The target was a LysM domain-containing protein from Cryobacterium, possibly a single domain of it.

Target sequence: MSATTEPSGFKFEPRAFSATPRQFGKSSKPLRPAAGYSESDLRFVAAQLQHRVANVVREELLDVPMTLEGFVNSLRPPPPGMTYDRLVRIQRGETLMQIADLMNWAQQFSAIRALLADEQSWMPVDRVDPPLEVTLER

Starting nanobody (VHH): EVQLVESGGGLVQTGDSLRLSCAASGSTFSDNYLAWFRQAPGKQRELVARVNSEGSTIYADFAKVRFTISRDTAKQTVYLQMSSLRPEDTAVYYCAVLDIFDQYWGQGTQVTVSS

Structure prediction before any mutation:
């Protein structure tokens, strides 16, 4: 990765922050960080949330049962951008979940709402408020 | 691809037990979501029990006490032990290997419970 690709924002592949990228979205167990990343890296924290959401969505769809394509085909009308190919990439951690995607899943499944309410299930244990003397530092 | 062969169905009396078996072939069985569904005449197919790739199980309310799902990864087989059968358990029982991108279903095995 060159210095010119250093992001000014958070654009990344969530699965790249997992030690086991192929298991992204397929386990109730938390991700472990890929080599070189800490649990407190905000990109890993975002990947952790997306992983847990993807797993809950996966299990909810399988319990119906319904394929992801079947879910997309059931939308009438489908929201712009809520396409099968895009949702596949999100489930696999190949691209970031947008907040609108998260809200869609939260409307569909109470398990997603429960997951969001239980921040300890996806927020790192060592995350604390910044020290008071650091506030508004430039 | 995955192919599924179900067995163990039949005609039984109220109170009897049956053990359904589903042998799978093909791709990685241990990484898949395994389930039993049933469909009674005129009703929609409904989940009976499932076991996920981590071994966690869920049962429908009607099955929680009376049915047990289990898997034998070495034999690529999933089982449904049914006990205390009732006439309302009469249905075609389907084995399923599920993924959100593809689903594989057996042909179904008839279970008929007479009073």
């Amino acid at each position: 990765m060159s210095a010119t690709t250093e992001p000014s924002g958070f654009k990344f592949e969530p699965r790249a922050f997992s030690a086991t990228p192929r298991q992204f979205g397929k386990s109730s167990k938390p991700l472990r960080p890929a080599a070189g990343y800490s649990e407190s890296d905000l990109r890993f924290v975002a990947a952790q949330l997306q992983h847990r959401v993807a797993n809950v969505v996966r299990e909810e769809l399988l319990d119906v049962p319904m394929t992801l394509e079947g879910f997309v085909n059931s939308l009438r009308p489908p929201p712009p951008g809520m396409t099968y190919d895009r949702l596949v990439r999100i489930q696999r951690g190949e691209t970031l979940m947008q907040i609108a995607d998260l809200m869609n899943w939260a409307q569909q499944f109470s398990a997603i709402r429960a997951l969001l309410a239980d921040e300890q299930s996806w927020m790192p244990v060592d995350r604390v408020d910044p020290p008071l003397e650091v506030t508004l530092e430039r | 691809e995955v192919q599924l062969v179900e067995s163990g169905g039949g005609l039984v009396q109220t109170g009897d037990s049956l053990r359904l078996s589903c042998a799978a072939s093909g791709s990685t069985f241990s990484d898949n979501y395994l389930a039993w569904f049933r469909q009674a005449p005129g009703k929609q197919r409904e989940l009976v029990a499932r076991v996920n790739s981590e071994g966690s199980t869920i049962y429908a309310d009607f099955a929680k006490v009376r049915f047990t799902i289990s898997r034998d990864t070495a034999k690529q087989t999933v089982y449904l032990q049914m006990s205390s059968l009732r006439p309302e358990d009469t249905a075609v029982y389907y084995c399923a290997v599920l993924d959100i991108f593809d689903q594989y279903w057996g042909q179904g095995t008839q279970v008929t419970v007479s009073s």

The site comprised a helical face around R58, E59, L62 and D63, the adjoining P65 to L68 stretch, helical V88, Q91 and R92, and a loop from K26 to K29. Numbering is sequential along each chain. All structures and binding changes were computed predictions, not measurements.

Binding after the CDR2 mutation E54D was predicted to be better than that of the starting design. E54 had hydrogen-bonded to target S27 and S28, whereas the shorter D54 bonded only to S28. Framework F37 and L47 gained packing against target D63, suggesting that the binder sat better overall. This design became the incumbent.

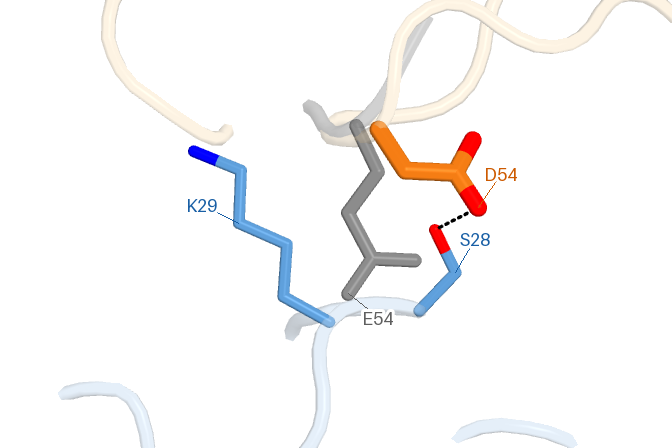
E54D near target S28 and K29, with the old side chain gray, the new one orange and target residues blue. Dashes in these pictures mark polar contacts in a single prediction; the text follows the consensus of the predictions, so the two can differ.

I100D with Q103I, both in CDR3, was expected to improve binding. D100 traded nonpolar packing and a backbone hydrogen bond with target L68 for salt bridges to target R58 and R92. I103 reached target L62 and M66 as well as T67, which Q103 had already touched. Charge pairing and wider hydrophobic contact may both have helped, and both mutations were kept.

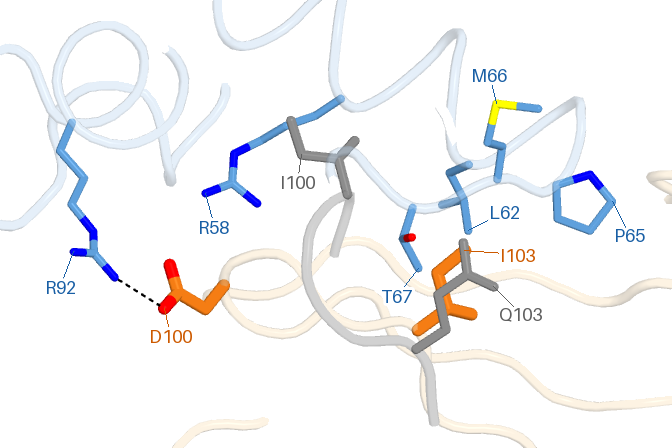
I100D and Q103I among target R58, L62, M66, T67 and R92.

The S53P, D100I, F101Y variant was modelled as binding far more weakly than the incumbent. Proline in CDR2 lost serine's hydrogen bonds to target S28, and I100 gave up both salt bridges. In CDR3, F101 had lain against target L68, V88, Q91 and R92, while Y101 met only Y84 and V88.

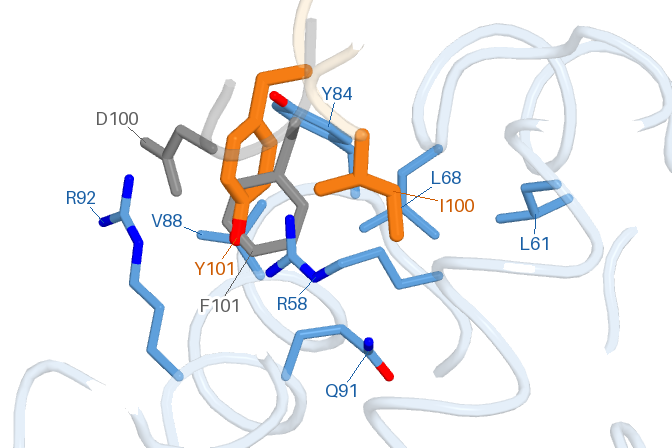
F101Y and D100I near target R58, L68, Y84, V88 and R92.

Predicted binding after Y33F with F101Y was far worse than the incumbent's. Without its hydroxyl, CDR1 residue 33 lost hydrogen bonds to target N55 and E59. Y101 lost contact with target V88 and R92. Either mutation could have been responsible.

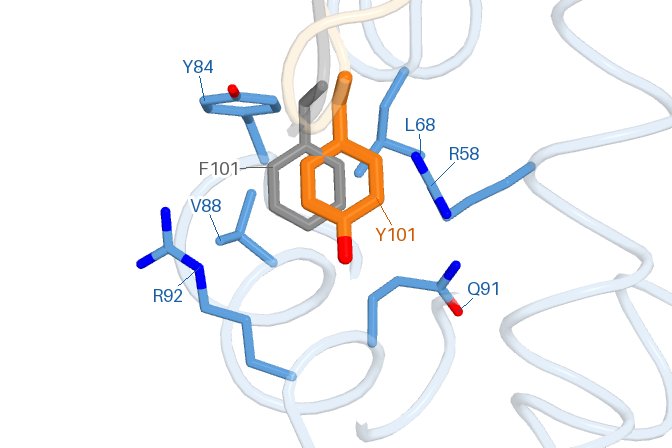
F101Y among target R58, L68, V88, Q91 and R92.

D31E, R50Q and F101W together were expected to weaken binding greatly. No reliable pose emerged, so the new contacts could not be read. Removing the CDR2 arginine that paired with target E59 and D63 was one plausible cause, and tryptophan's bulk another.

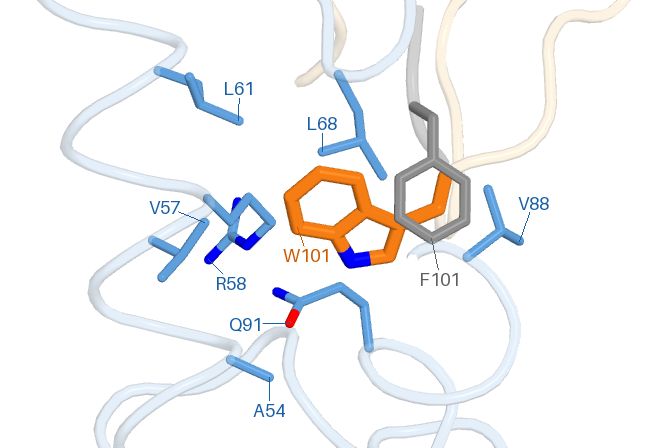
F101W with target R58, L61, L68, V88 and Q91.

The D31V, S53F variant showed weaker computed binding than the incumbent. D31 in CDR1 had only grazed the target, and valine made no lasting contact. F53 merely brushed the target loop where serine had hydrogen-bonded to S28, probably the greater loss.

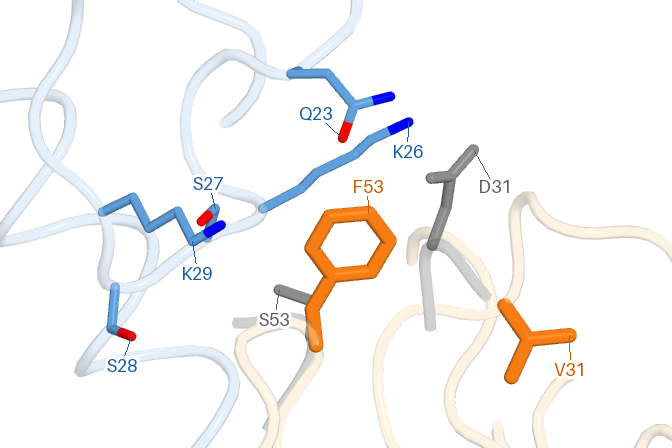
S53F and D31V beside target Q23 and K26 to K29.

Binding after D100I, F101Y and I103H was predicted to be far worse than the incumbent's. The salt bridges to target R58 and R92 disappeared again, Y101 moved toward target Y84, and H103 exchanged target L62 for P65. The individual costs could not be separated.

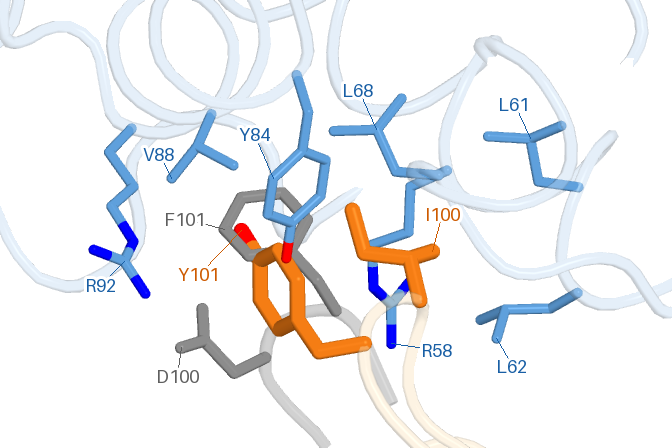
F101Y and D100I with target R58, L62, Y84, V88 and R92.

L98F with I103A was expected to weaken binding sharply. In CDR3, F98 kept leucine's contact with target L62 but lost R58. Alanine seemed too short to cover target L62, M66 and T67 as I103 had.

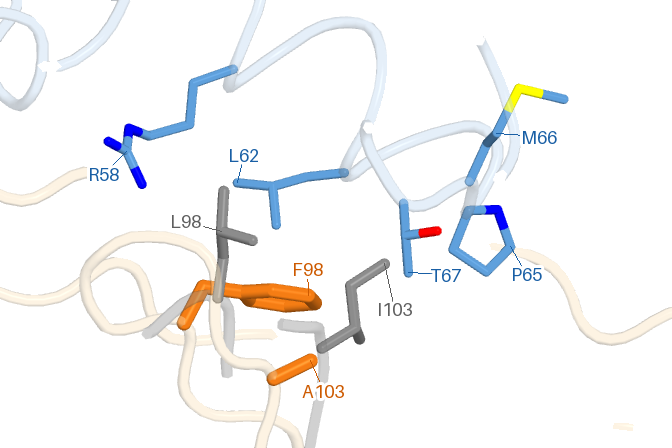
L98F and I103A near target R58, L62, M66 and T67.

The F101S variant was predicted to bind far more weakly than the incumbent. Serine touched target L68 but no longer V88, Q91 or R92. This single mutation suggested that the patch needed a substantial hydrophobic side chain.

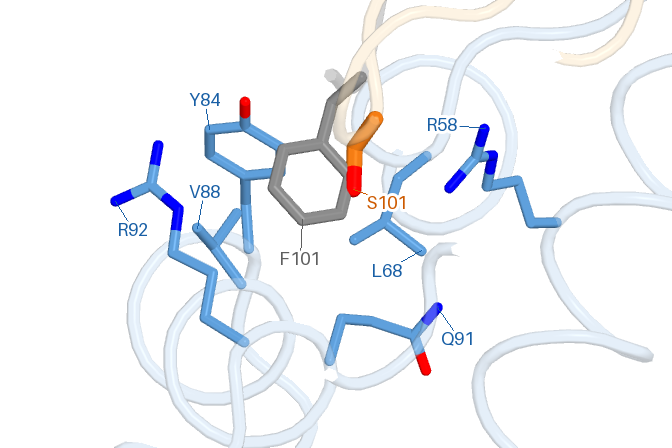
F101S among target L68, V88, Q91 and R92.

Modelled binding after the reversions D54E and D100I was far worse than the incumbent's. The pose shifted, and E54 held none of aspartate's contacts with target S28 and K29. I100 recovered its backbone bond to target L68, apparently a poor exchange for the salt bridges.

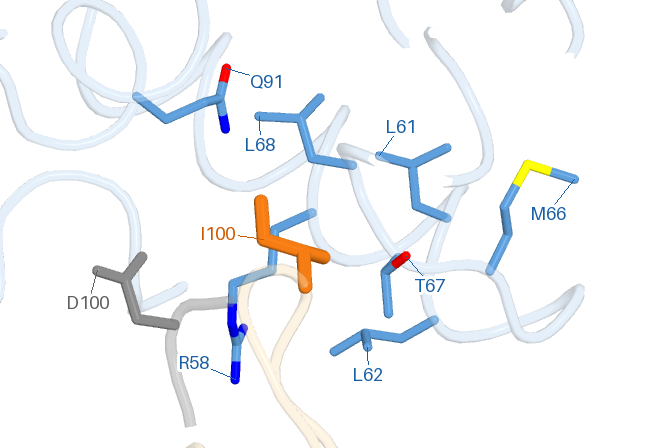
D100I near target R58, L61, L62, L68 and Q91.

N52D, in CDR2, was expected to weaken binding. N52 had made only glancing contact with target S28 and E59. Aspartate gained a hydrogen bond to S28 but put a negative charge beside E59, and binder S53 lost bonds to S28. Repulsion and those losses probably outweighed the gain.

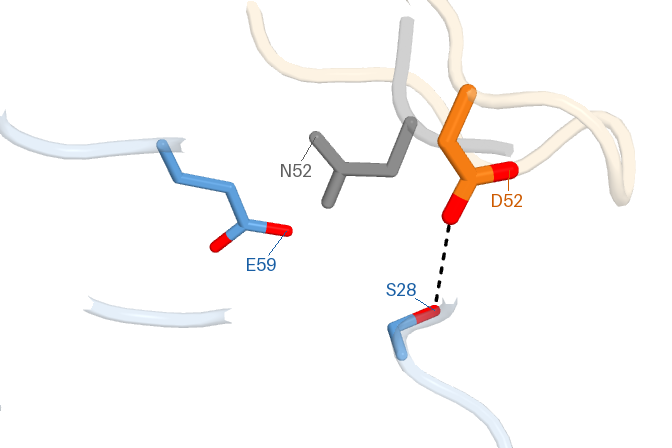
N52D beside target S28 and E59.

The S53G, I58K, F101L variant showed stronger predicted binding than the incumbent. Binder I58 in CDR2 had made no stable contact, whereas lysine formed a salt bridge with target D63. G53 retained a backbone bond to target S28, and L101 still covered target L68, V88 and Q91, exchanging R92 for R58. Binder D31 also paired with target K29. No single mutation could be credited, and all three passed into the new incumbent.

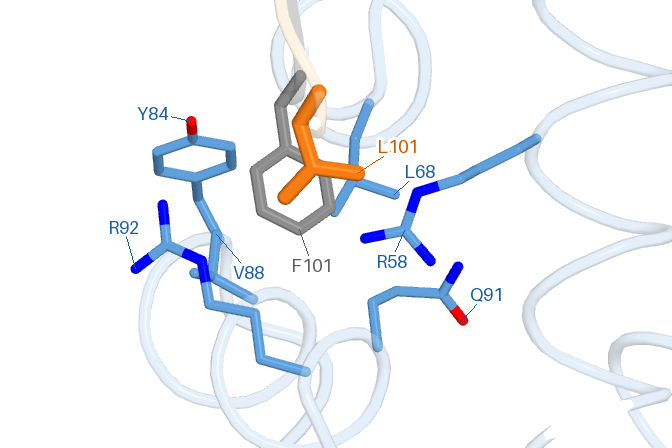
F101L among target R58, L68, V88, Q91 and R92.

Binding after Y33H, D54S and L101R was computed to be far worse than the incumbent's. H33 still hydrogen-bonded to target E59, and S54 to target S28. R101 left leucine's hydrophobic patch, pairing with target D85 but approaching the like charge of R92, which made it the likeliest cause.

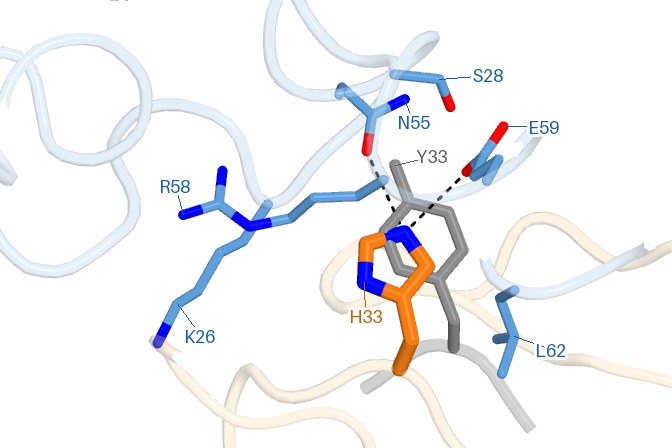
Y33H near target K26, N55, R58 and E59.

R50Y, G53T and L98I together were expected to weaken binding greatly. Y50 lay against target E59 and L62 but could not replace arginine's salt bridges to E59 and D63, plausibly the main cost. Residue 53 switched from target S28 to K26, and residue 98 from target R58 to L62.

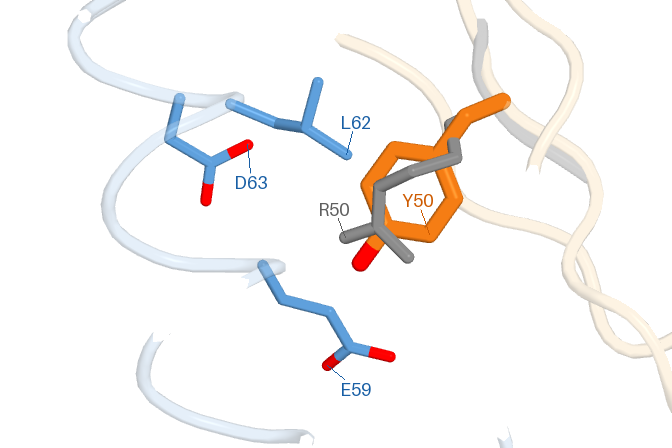
R50Y beside target E59, L62 and D63.

The D31E variant was predicted to bind on par with the incumbent. Glutamate lost the salt bridge to target K29 but gained a hydrogen bond to S27 and contact with Q23. The trade appeared even, and D31 stayed.

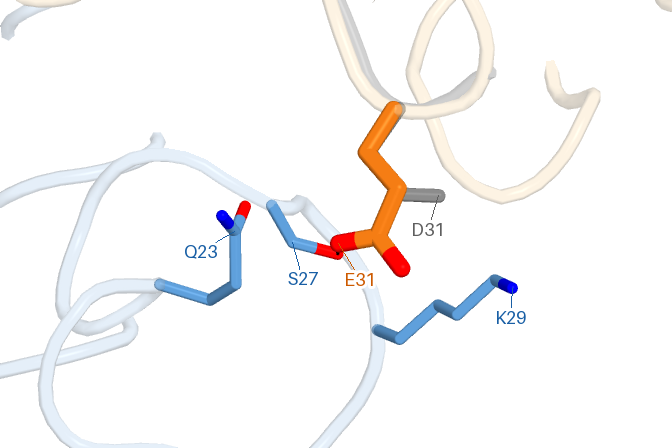
D31E near target Q23, S27 and K29.

Predicted binding after Y33D was worse than the incumbent's. Tyrosine had rested against target S28, R58 and E59 and hydrogen-bonded to E59. Aspartate instead brought a like charge to E59, probably repelling it, and binder D100 lost its salt bridge to target R58.

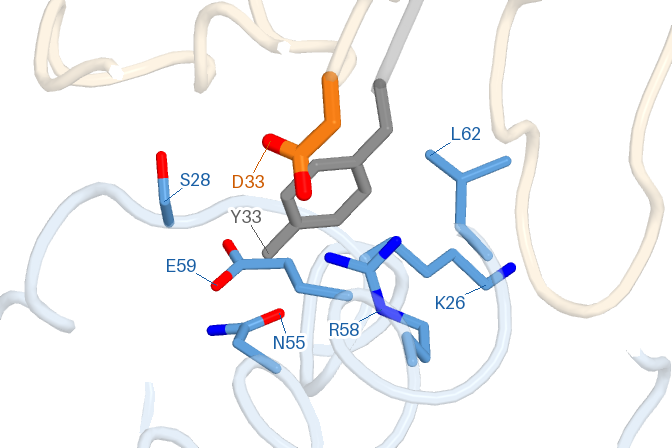
Y33D among target S28, R58 and E59.

D100I alone was expected to weaken binding severely. Isoleucine packed against target R58, L68 and Q91 and bonded to the L68 backbone, but forfeited the salt bridges to R58 and R92. This isolated the value of aspartate, most likely through its charge.

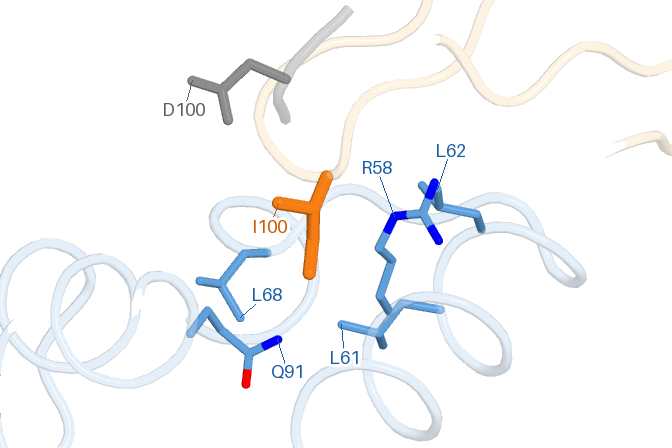
D100I beside target R58, L68 and Q91.

The G53D, L98R variant showed weaker modelled binding than the incumbent. D53 bonded to target S27 as well as S28, glycine's only partner. R98 added hydrogen bonds to the target backbone at R58 and M66, but set a positive charge beside R58, where leucine had simply packed. That repulsion, and the loss of binder D31's salt bridge, may have outweighed the new bonds.

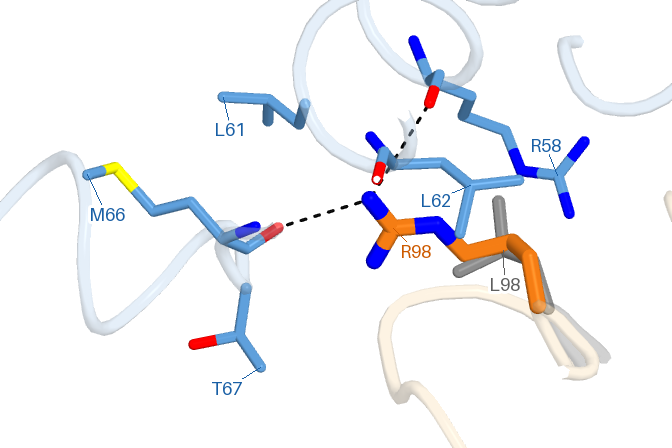
L98R near target R58, L62 and M66.

The best design carried S53G, E54D, I58K, I100D, F101L and Q103I. It was predicted to bind far better than the start, with a confidently modelled interface.

Final sequence: EVQLVESGGGLVQTGDSLRLSCAASGSTFSDNYLAWFRQAPGKQRELVARVNGDGSTKYADFAKVRFTISRDTAKQTVYLQMSSLRPEDTAVYYCAVLDDLDIYWGQGTQVTVSS

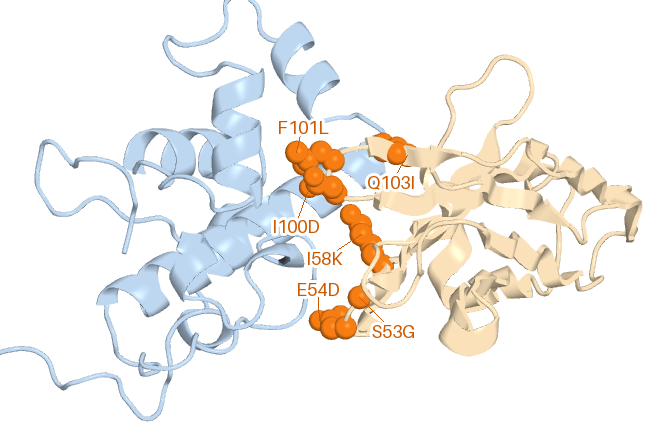
The final complex, with the target pale blue, the binder pale orange and side chains that differ from the start as orange spheres.

The predictions favored a binder that matched the target's charges: D100 against target R58 and R92, R50 against target E59 and D63, and binder K58 against D63. The evidence was firmest for D100, since positions 50 and 58 changed only alongside others. They also favored hydrophobic cover, with leucine or phenylalanine at 101 over target L68 and V88, I103 against target L62 and T67, and L98 against target R58, supported by framework F37, L47 and W105 around target D63 and P65. Y33 suited target E59, while glycine or serine at 53, aspartate at 54 and either acid at 31 suited the target's S28 loop. The predictions disfavored acids at 33 or 52 beside target E59, isoleucine at 100 and serine at 101. Less certainly, because they appeared only in combinations, they also disfavored arginine at 98 or 101, tyrosine or tryptophan at 101, and alanine at 103.